User: The target is a bacterial two-component sensor kinase/response regulator.

Target sequence: MTVMAVDDNPANLKLIGALLEDMVQHVELCDSGHQAVERAKQMPFDLILMDIQMPDMDGIRACELIHQLPHQQQTPVIAVTAHAMAGQKEKLLGAGMSDYLAKPIEEERLHNCCCATSLAAVFPLAS

Starting minibinder: DPMLEMMIRMQLNAFDYRLARFRRVKRSGRSTAADVRRSRRDLMEAYQKLHALYMRIIFLRNQ

Predicted complex (target, then binder):
Amino acid sequence: MTVMAVDDNPANLKLIGALLEDMVQHVELCDSGHQAVERAKQMPFDLILMDIQMPDMDGIRACELIHQLPHQQQTPVIAVTAHAMAGQKEKLLGAGMSDYLAKPIEEERLHNCCCATSLAAVFPLAS
Amino acid sequence: DPMLEMMIRMQLNAFDYRLARFRRVKRSGRSTAADVRRSRRDLMEAYQKLHALYMRIIFLRNQ
């Protein structure tokens, strides 16, 4: 499983990277929306964790651009946000995001996101 | 504010130290599950303090 994590705060990015080392096979860390889009052009991802509030290119815009790429059209993007989600969840889902994680980041919630994605990849049509 | 910048630097250093320790404990074949849990707890505490300080900065900027 290959995961990209995007956050302009170095502490968040370092924490996410350290926790993911135990959960997934490969992690790419990006510190901006622009870097995330460029990295998504270069390689496929199974899951993208996207900070929303970043300077220059926010996570909503980055998600839109990434989903325009032929090999990333169905890649789940999970929003990472510090704000209360009243009304914002609908905005994030409308932008193509699959779910959200609240800051401060908690290991159990991160693990659950990775597990759900891995199960879907193995049994996408199990019914 | 120079004082707030110093506090941020101190908390970043504490976080980085705890992160490095957490990685070492995880990779060591001699670490117990309790050692790993303790190192994780310490890391998360440092992260929470840094997060709280970061949120305080955002609040003060909006004053």

Reply: All the structures and binding effects discussed here come from computation rather than measurement.

User: The starting design is the template, and its Tyr47 hydrogen-bonds to target Asn12 and the Ile105 backbone while resting against both residues, Leu15 and Pro104. What does Y47I do?

Reply: Predicted binding is much weaker, so the template stays. The variant cannot be placed reliably on the target. Isoleucine has neither the ring nor the hydroxyl, so it probably gives up both packing and hydrogen bonds.

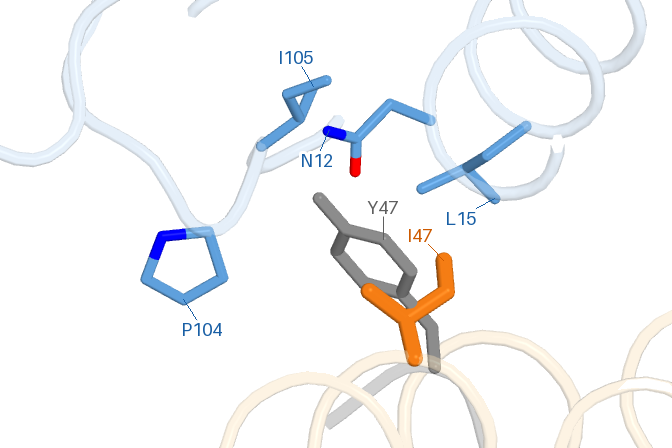
Y47I laid onto the template's pose, with the old side chain gray, the new one orange, and target Asn12, Leu15, Pro104 and Ile105 blue. These views use one predicted model apiece and draw its polar contacts as dashes; a bond that most other predictions lack is treated as absent in the text.

User: On the binder's first helix, Phe15 lies against target Ala11, Lys14 and Leu15. How does F15V fare?

Reply: This replacement greatly reduces predicted binding and is dropped. No dependable bound arrangement emerges. Valine is probably too short to cover the stretch of target helix that the ring spans.

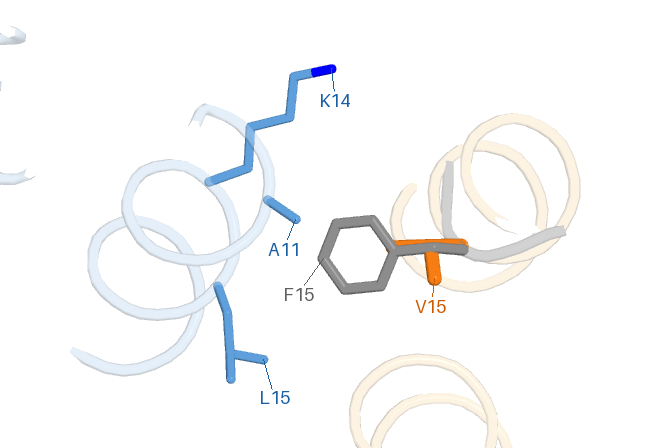
F15V laid onto the template's pose, beside target Ala11, Lys14 and Leu15.

User: Binder Arg23 touches target Ala18 and forms a salt bridge with Glu21. What about R23K?

Reply: Predicted binding is essentially unchanged, and the template keeps arginine. Lysine only grazes Ala18 and makes no bridge to Glu21, which suggests that this particular charge pair contributes little.

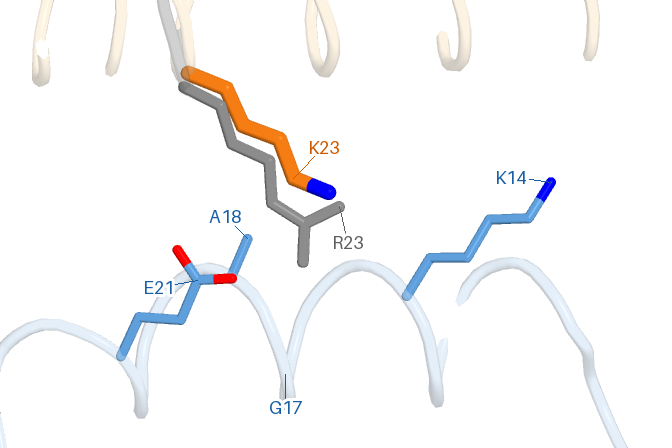
R23K with target Lys14, Gly17, Ala18 and Glu21.

User: Y47F removes just the hydroxyl that bonds to target Asn12 and the Ile105 backbone. What happens?

Reply: Predicted binding is far weaker, so tyrosine stays. Even with the ring preserved, the variant has no trustworthy position on the target. That points to the hydroxyl and its hydrogen bonds as a likely anchor for the binder's second helix.

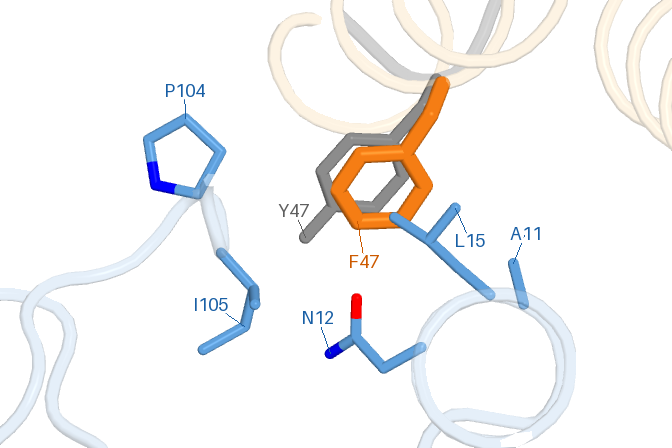
Y47F with target Ala11, Asn12, Leu15, Pro104 and Ile105.

User: Leu50, on the binder's second helix, just brushes target Ala11. Does L50V matter?

Reply: It leaves predicted binding about the same and is not carried forward. Val50 sits against Ala11, and binder Tyr47 now meets that alanine too, but this added packing seems to bring no net benefit.

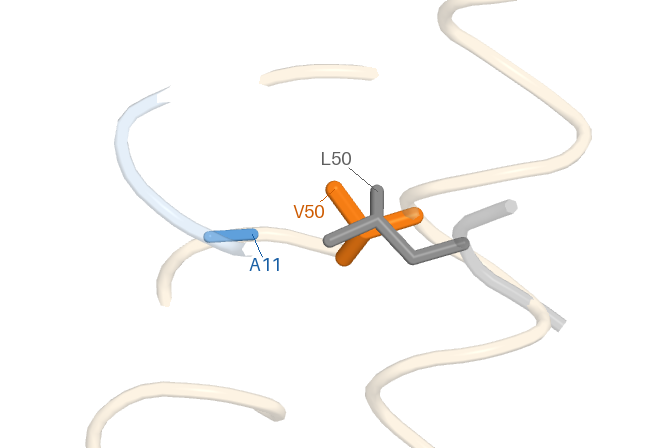
L50V beside target Ala11.

User: Binder Lys26 forms salt bridges with target Glu21 and Asp22, leans on Asp22 and hydrogen-bonds to the Ala18 backbone. What follows from K26Y?

Reply: Predicted binding is sharply reduced, and lysine remains. The variant's placement is uncertain. A bulky, neutral ring cannot pair with the two acids as a flexible, positive side chain can, which probably explains the loss.

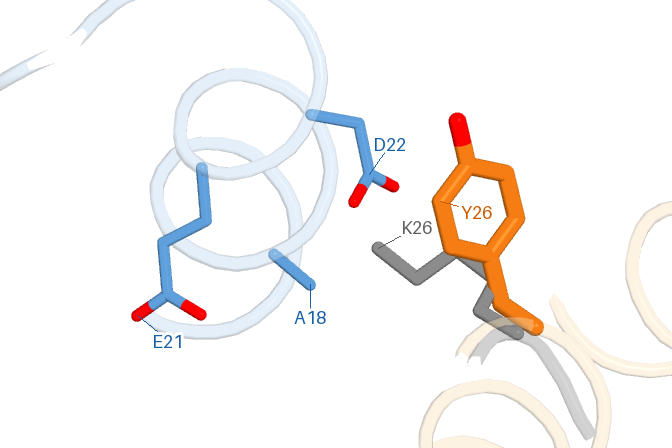
K26Y with target Ala18, Glu21 and Asp22.

User: How about Y47V, where the binder's tyrosine meets target Asn12, Leu15, Pro104 and Ile105?

Reply: The variant has much weaker predicted binding and is set aside. It yields no credible complex. Like isoleucine, valine is short and has no hydrogen-bonding group in its side chain, so it presumably cannot link the target's helix and loop.

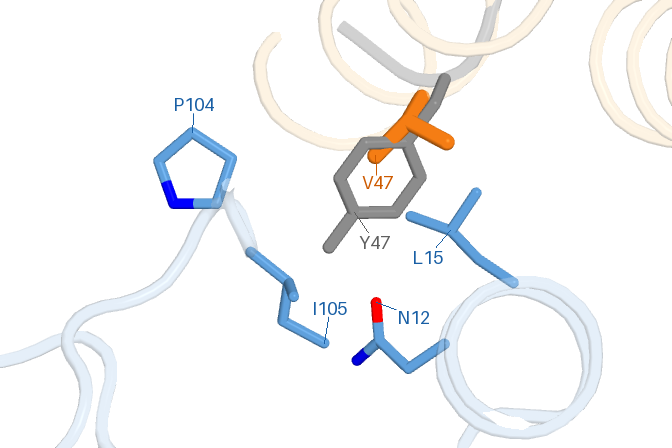
Y47V laid onto the template's pose, near target Asn12, Leu15, Pro104 and Ile105.

User: Arg40, on the binder's second helix, lies against target Glu107 and forms a salt bridge with it. What does R40K do?

Reply: Predicted binding is stronger, and this variant becomes the template. Lys40 keeps both the packing and the salt bridge, so the contacts do not explain the gain. Its smaller charged tip may fit more easily beside Glu107.

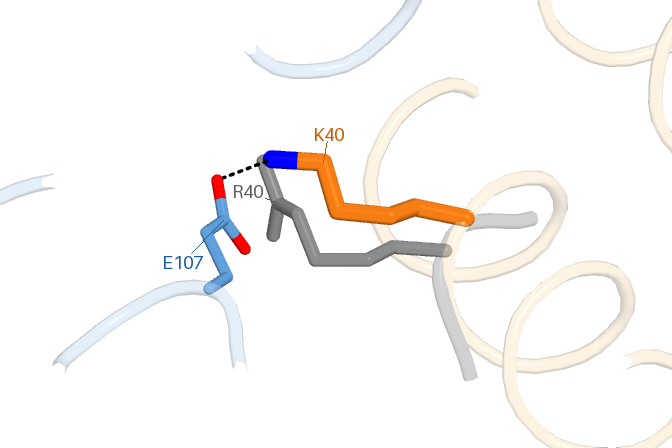
R40K beside target Glu107.

User: Binder Gln48 rests on Pro104 in a target loop. How does Q48R compare with the template?

Reply: It improves predicted binding, so Arg48 joins Lys40 in the template. Arginine trades the Pro104 contact for a salt bridge with target Glu106. Its length and positive charge probably suit this acidic stretch better than a neutral amide does.

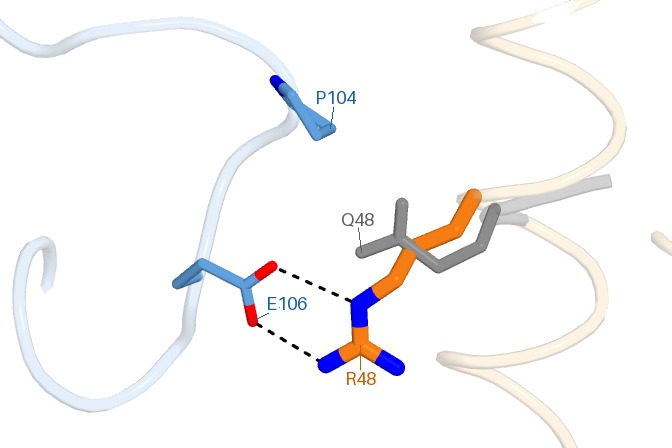
Q48R with target Pro104 and Glu106.

User: Y47Q puts an amide where the binder's tyrosine bonds to target Asn12 and Ile105 and touches Leu15 and Pro104. What is the result?

Reply: Predicted binding is greatly reduced, and the template keeps Tyr47. The bound geometry is unreliable. Glutamine can form hydrogen bonds, but it likely lacks the reach and rigidity to make them where the tyrosine hydroxyl does.

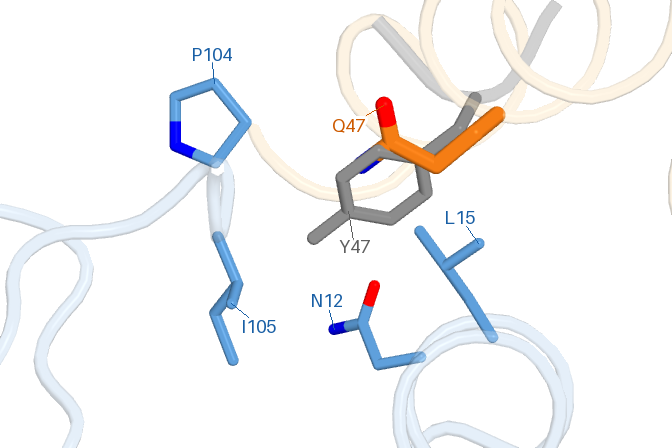
Y47Q with target Asn12, Leu15, Pro104 and Ile105.

User: And Y47W, with a larger ring facing those same target residues?

Reply: Here too predicted binding is far weaker, so the replacement is discarded. No convincing fit is found. Tryptophan is aromatic and can donate a hydrogen bond, but its donor sits elsewhere on a wider ring, probably mismatching a site that suits tyrosine's geometry.

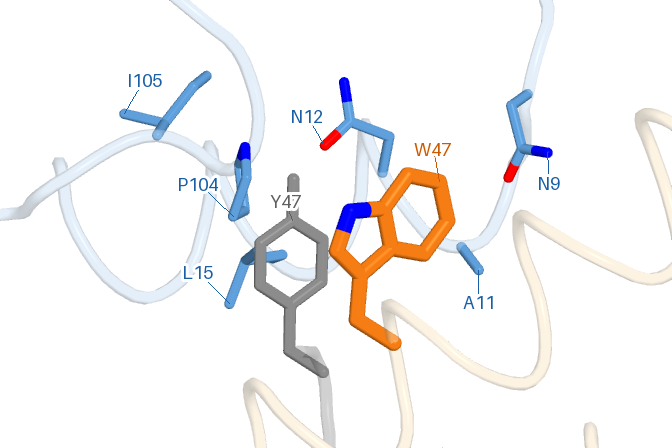
Y47W with target Asn9, Ala11, Asn12, Leu15, Pro104 and Ile105.

User: Leu12, on the binder's first helix, makes only glancing contact with target Ala11. What comes of L12E?

Reply: Predicted binding is improved, and Glu12 enters the template. The glutamate has no lasting contact with the target, and binder Lys26 loses its hydrogen bond to the Ala18 backbone, so the contacts offer no explanation. A polar side chain may simply suit the edge of the interface.

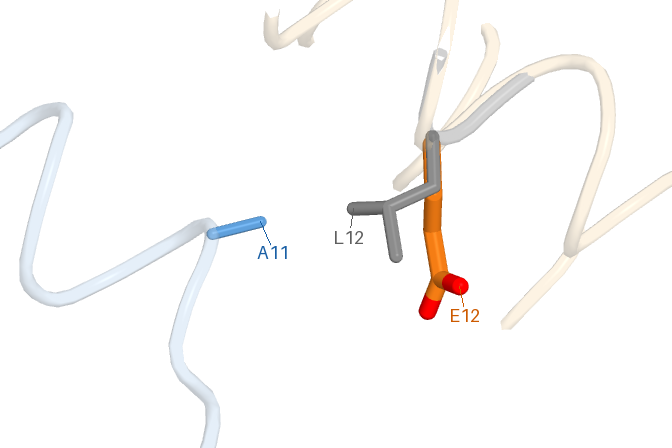
L12E near target Ala11.

User: Binder Leu19 sits against target Lys14. What about L19V?

Reply: Stronger predicted binding makes this variant the new template. Val19 only skims target Lys14 and Ala18. Elsewhere, binder Arg23 now lies against target Glu21 and binder Lys26 regains its bond to the Ala18 backbone, while binder Tyr47 loses its packing with target Asn12 but keeps the hydrogen bond. The smaller side chain may let the first helix settle more favorably.

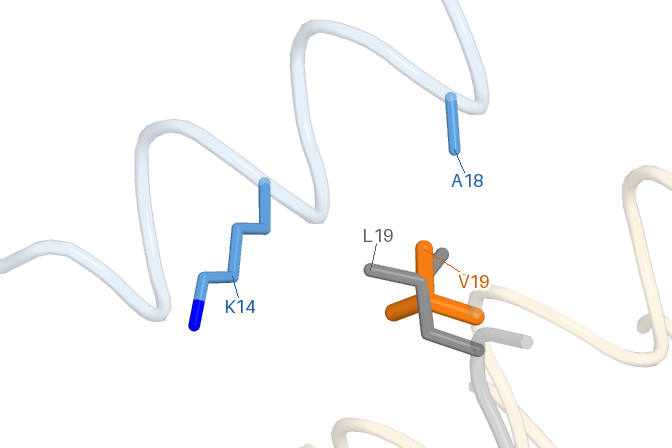
L19V with target Lys14 and Ala18.

User: Binder Met55 touches Ala82 in a target loop. How does M55Q fare?

Reply: There is no real change in predicted binding, and methionine stays. Glutamine makes no persistent target contact, which suggests that the Ala82 contact is dispensable.

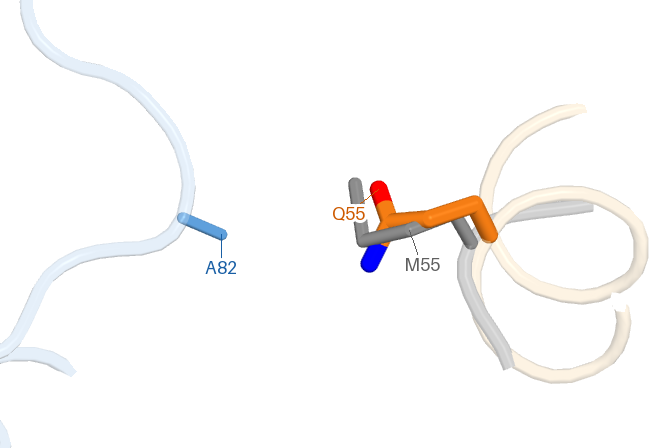
M55Q near target Ala82.

User: His51, on the binder's second helix, lies along target Lys103 and Pro104. What does H51T do?

Reply: Predicted binding is weaker, so histidine is retained. Threonine hardly reaches target Asn12 and Pro104. Binder Tyr47 recovers its packing with Asn12, but binder Arg48 loses its salt bridge to target Glu106. The histidine ring probably helps seat this helix against the loop.

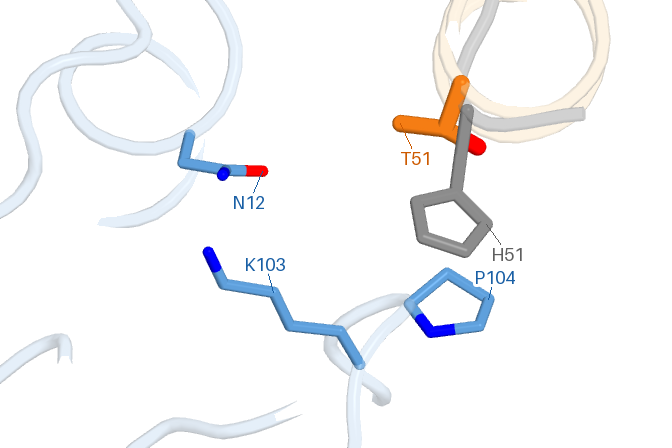
H51T with target Asn12, Lys103 and Pro104.

User: Arg21, on the binder's first helix, has no consistent contact with the target. What happens with R21N?

Reply: Predicted binding stays about level, and the template is unaltered. Asparagine does not engage the target either, so charge at this position appears to matter little.

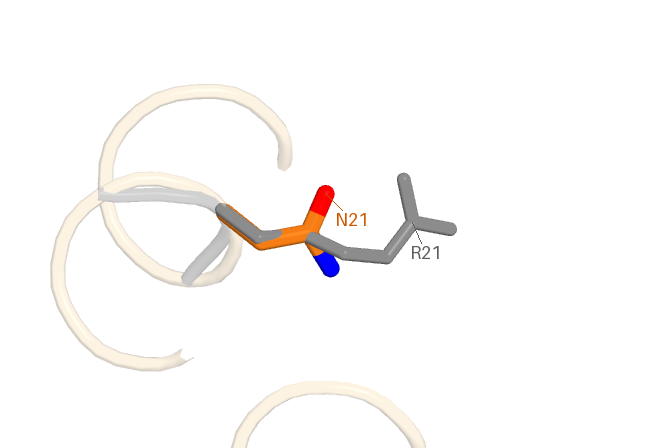
R21N, with no target residue close enough to be drawn.

User: What about M55V, replacing the binder methionine that touches target Ala82?

Reply: Predicted binding is effectively unchanged, so Met55 remains. Valine, like glutamine, holds no regular target contact, supporting the idea that this position bears little of the load.

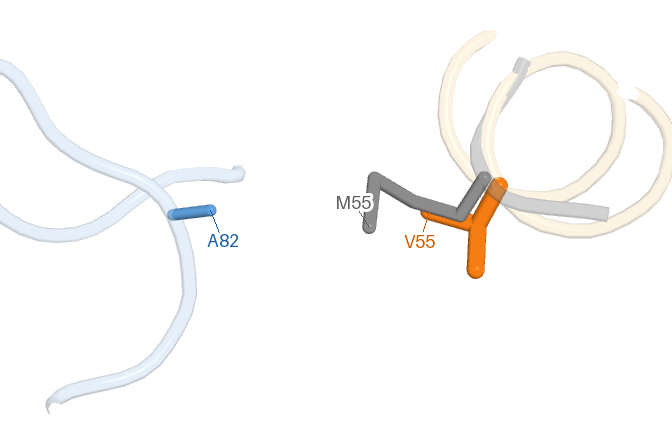
M55V near target Ala82.

User: F15Y adds a hydroxyl to the binder ring that covers target Ala11, Lys14 and Leu15. How does it compare?

Reply: Predicted binding is reduced, and phenylalanine stays. Tyr15 hydrogen-bonds to the backbones of Ala11 and Leu15 and still rests on Ala11 and Lys14, but its packing with Leu15 is gone, as is that of binder Arg23 with target Glu21. The new bonds probably do not repay the lost packing and the cost of taking a hydroxyl out of water.

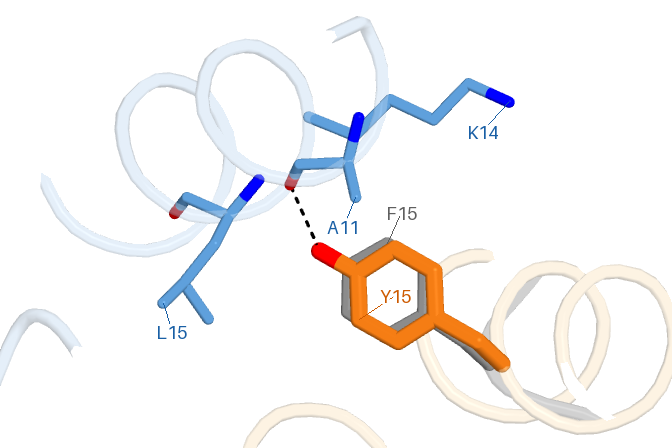
F15Y with target Ala11, Lys14 and Leu15.

User: Which design is best overall?

Reply: It is the template carrying L12E, L19V, R40K and Q48R. Its predicted binding is much stronger than the starting design's, and its interface is modelled with confidence.

Final sequence: DPMLEMMIRMQENAFDYRVARFRRVKRSGRSTAADVRRSKRDLMEAYRKLHALYMRIIFLRNQ

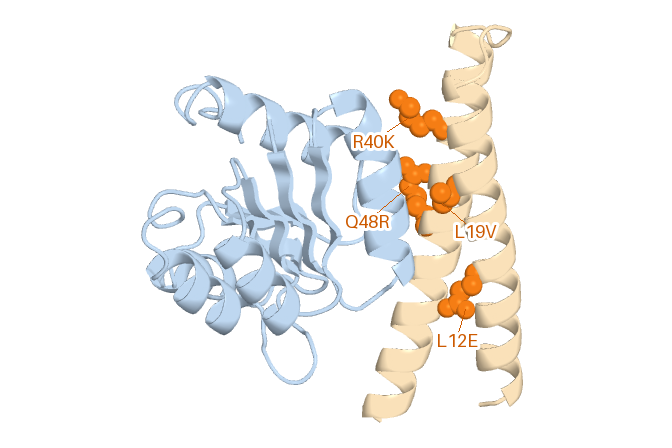
The whole final complex, with the target pale blue, the binder pale orange and the side chains that differ from the start as orange spheres.

User: What does this target want from a binder?

Reply: The predictions favor two distinct aromatic anchors around target Leu15, which binder Leu43 and Met44 also touch. Binder position 47 calls for tyrosine, whose hydroxyl reaches target Asn12 and the Ile105 backbone. Position 15 does best with phenylalanine, a nonpolar ring lying on the target helix. His51 adds support against the target's Lys103 and Pro104.

Around that core, they favor positive side chains facing the target's acids: Lys26 for Glu21 and Asp22, Lys40 for Glu107, and Arg48 for Glu106. Glutamate at binder position 12 and valine at 19 are preferred to leucine, though neither adds direct packing. Positions 21, 23, 50 and 55 tolerate the replacements tried.

The predictions argue against replacing Tyr47 even with another aromatic, shrinking Phe15 or giving it a hydroxyl, swapping Lys26 for a neutral ring, and shortening His51 to threonine.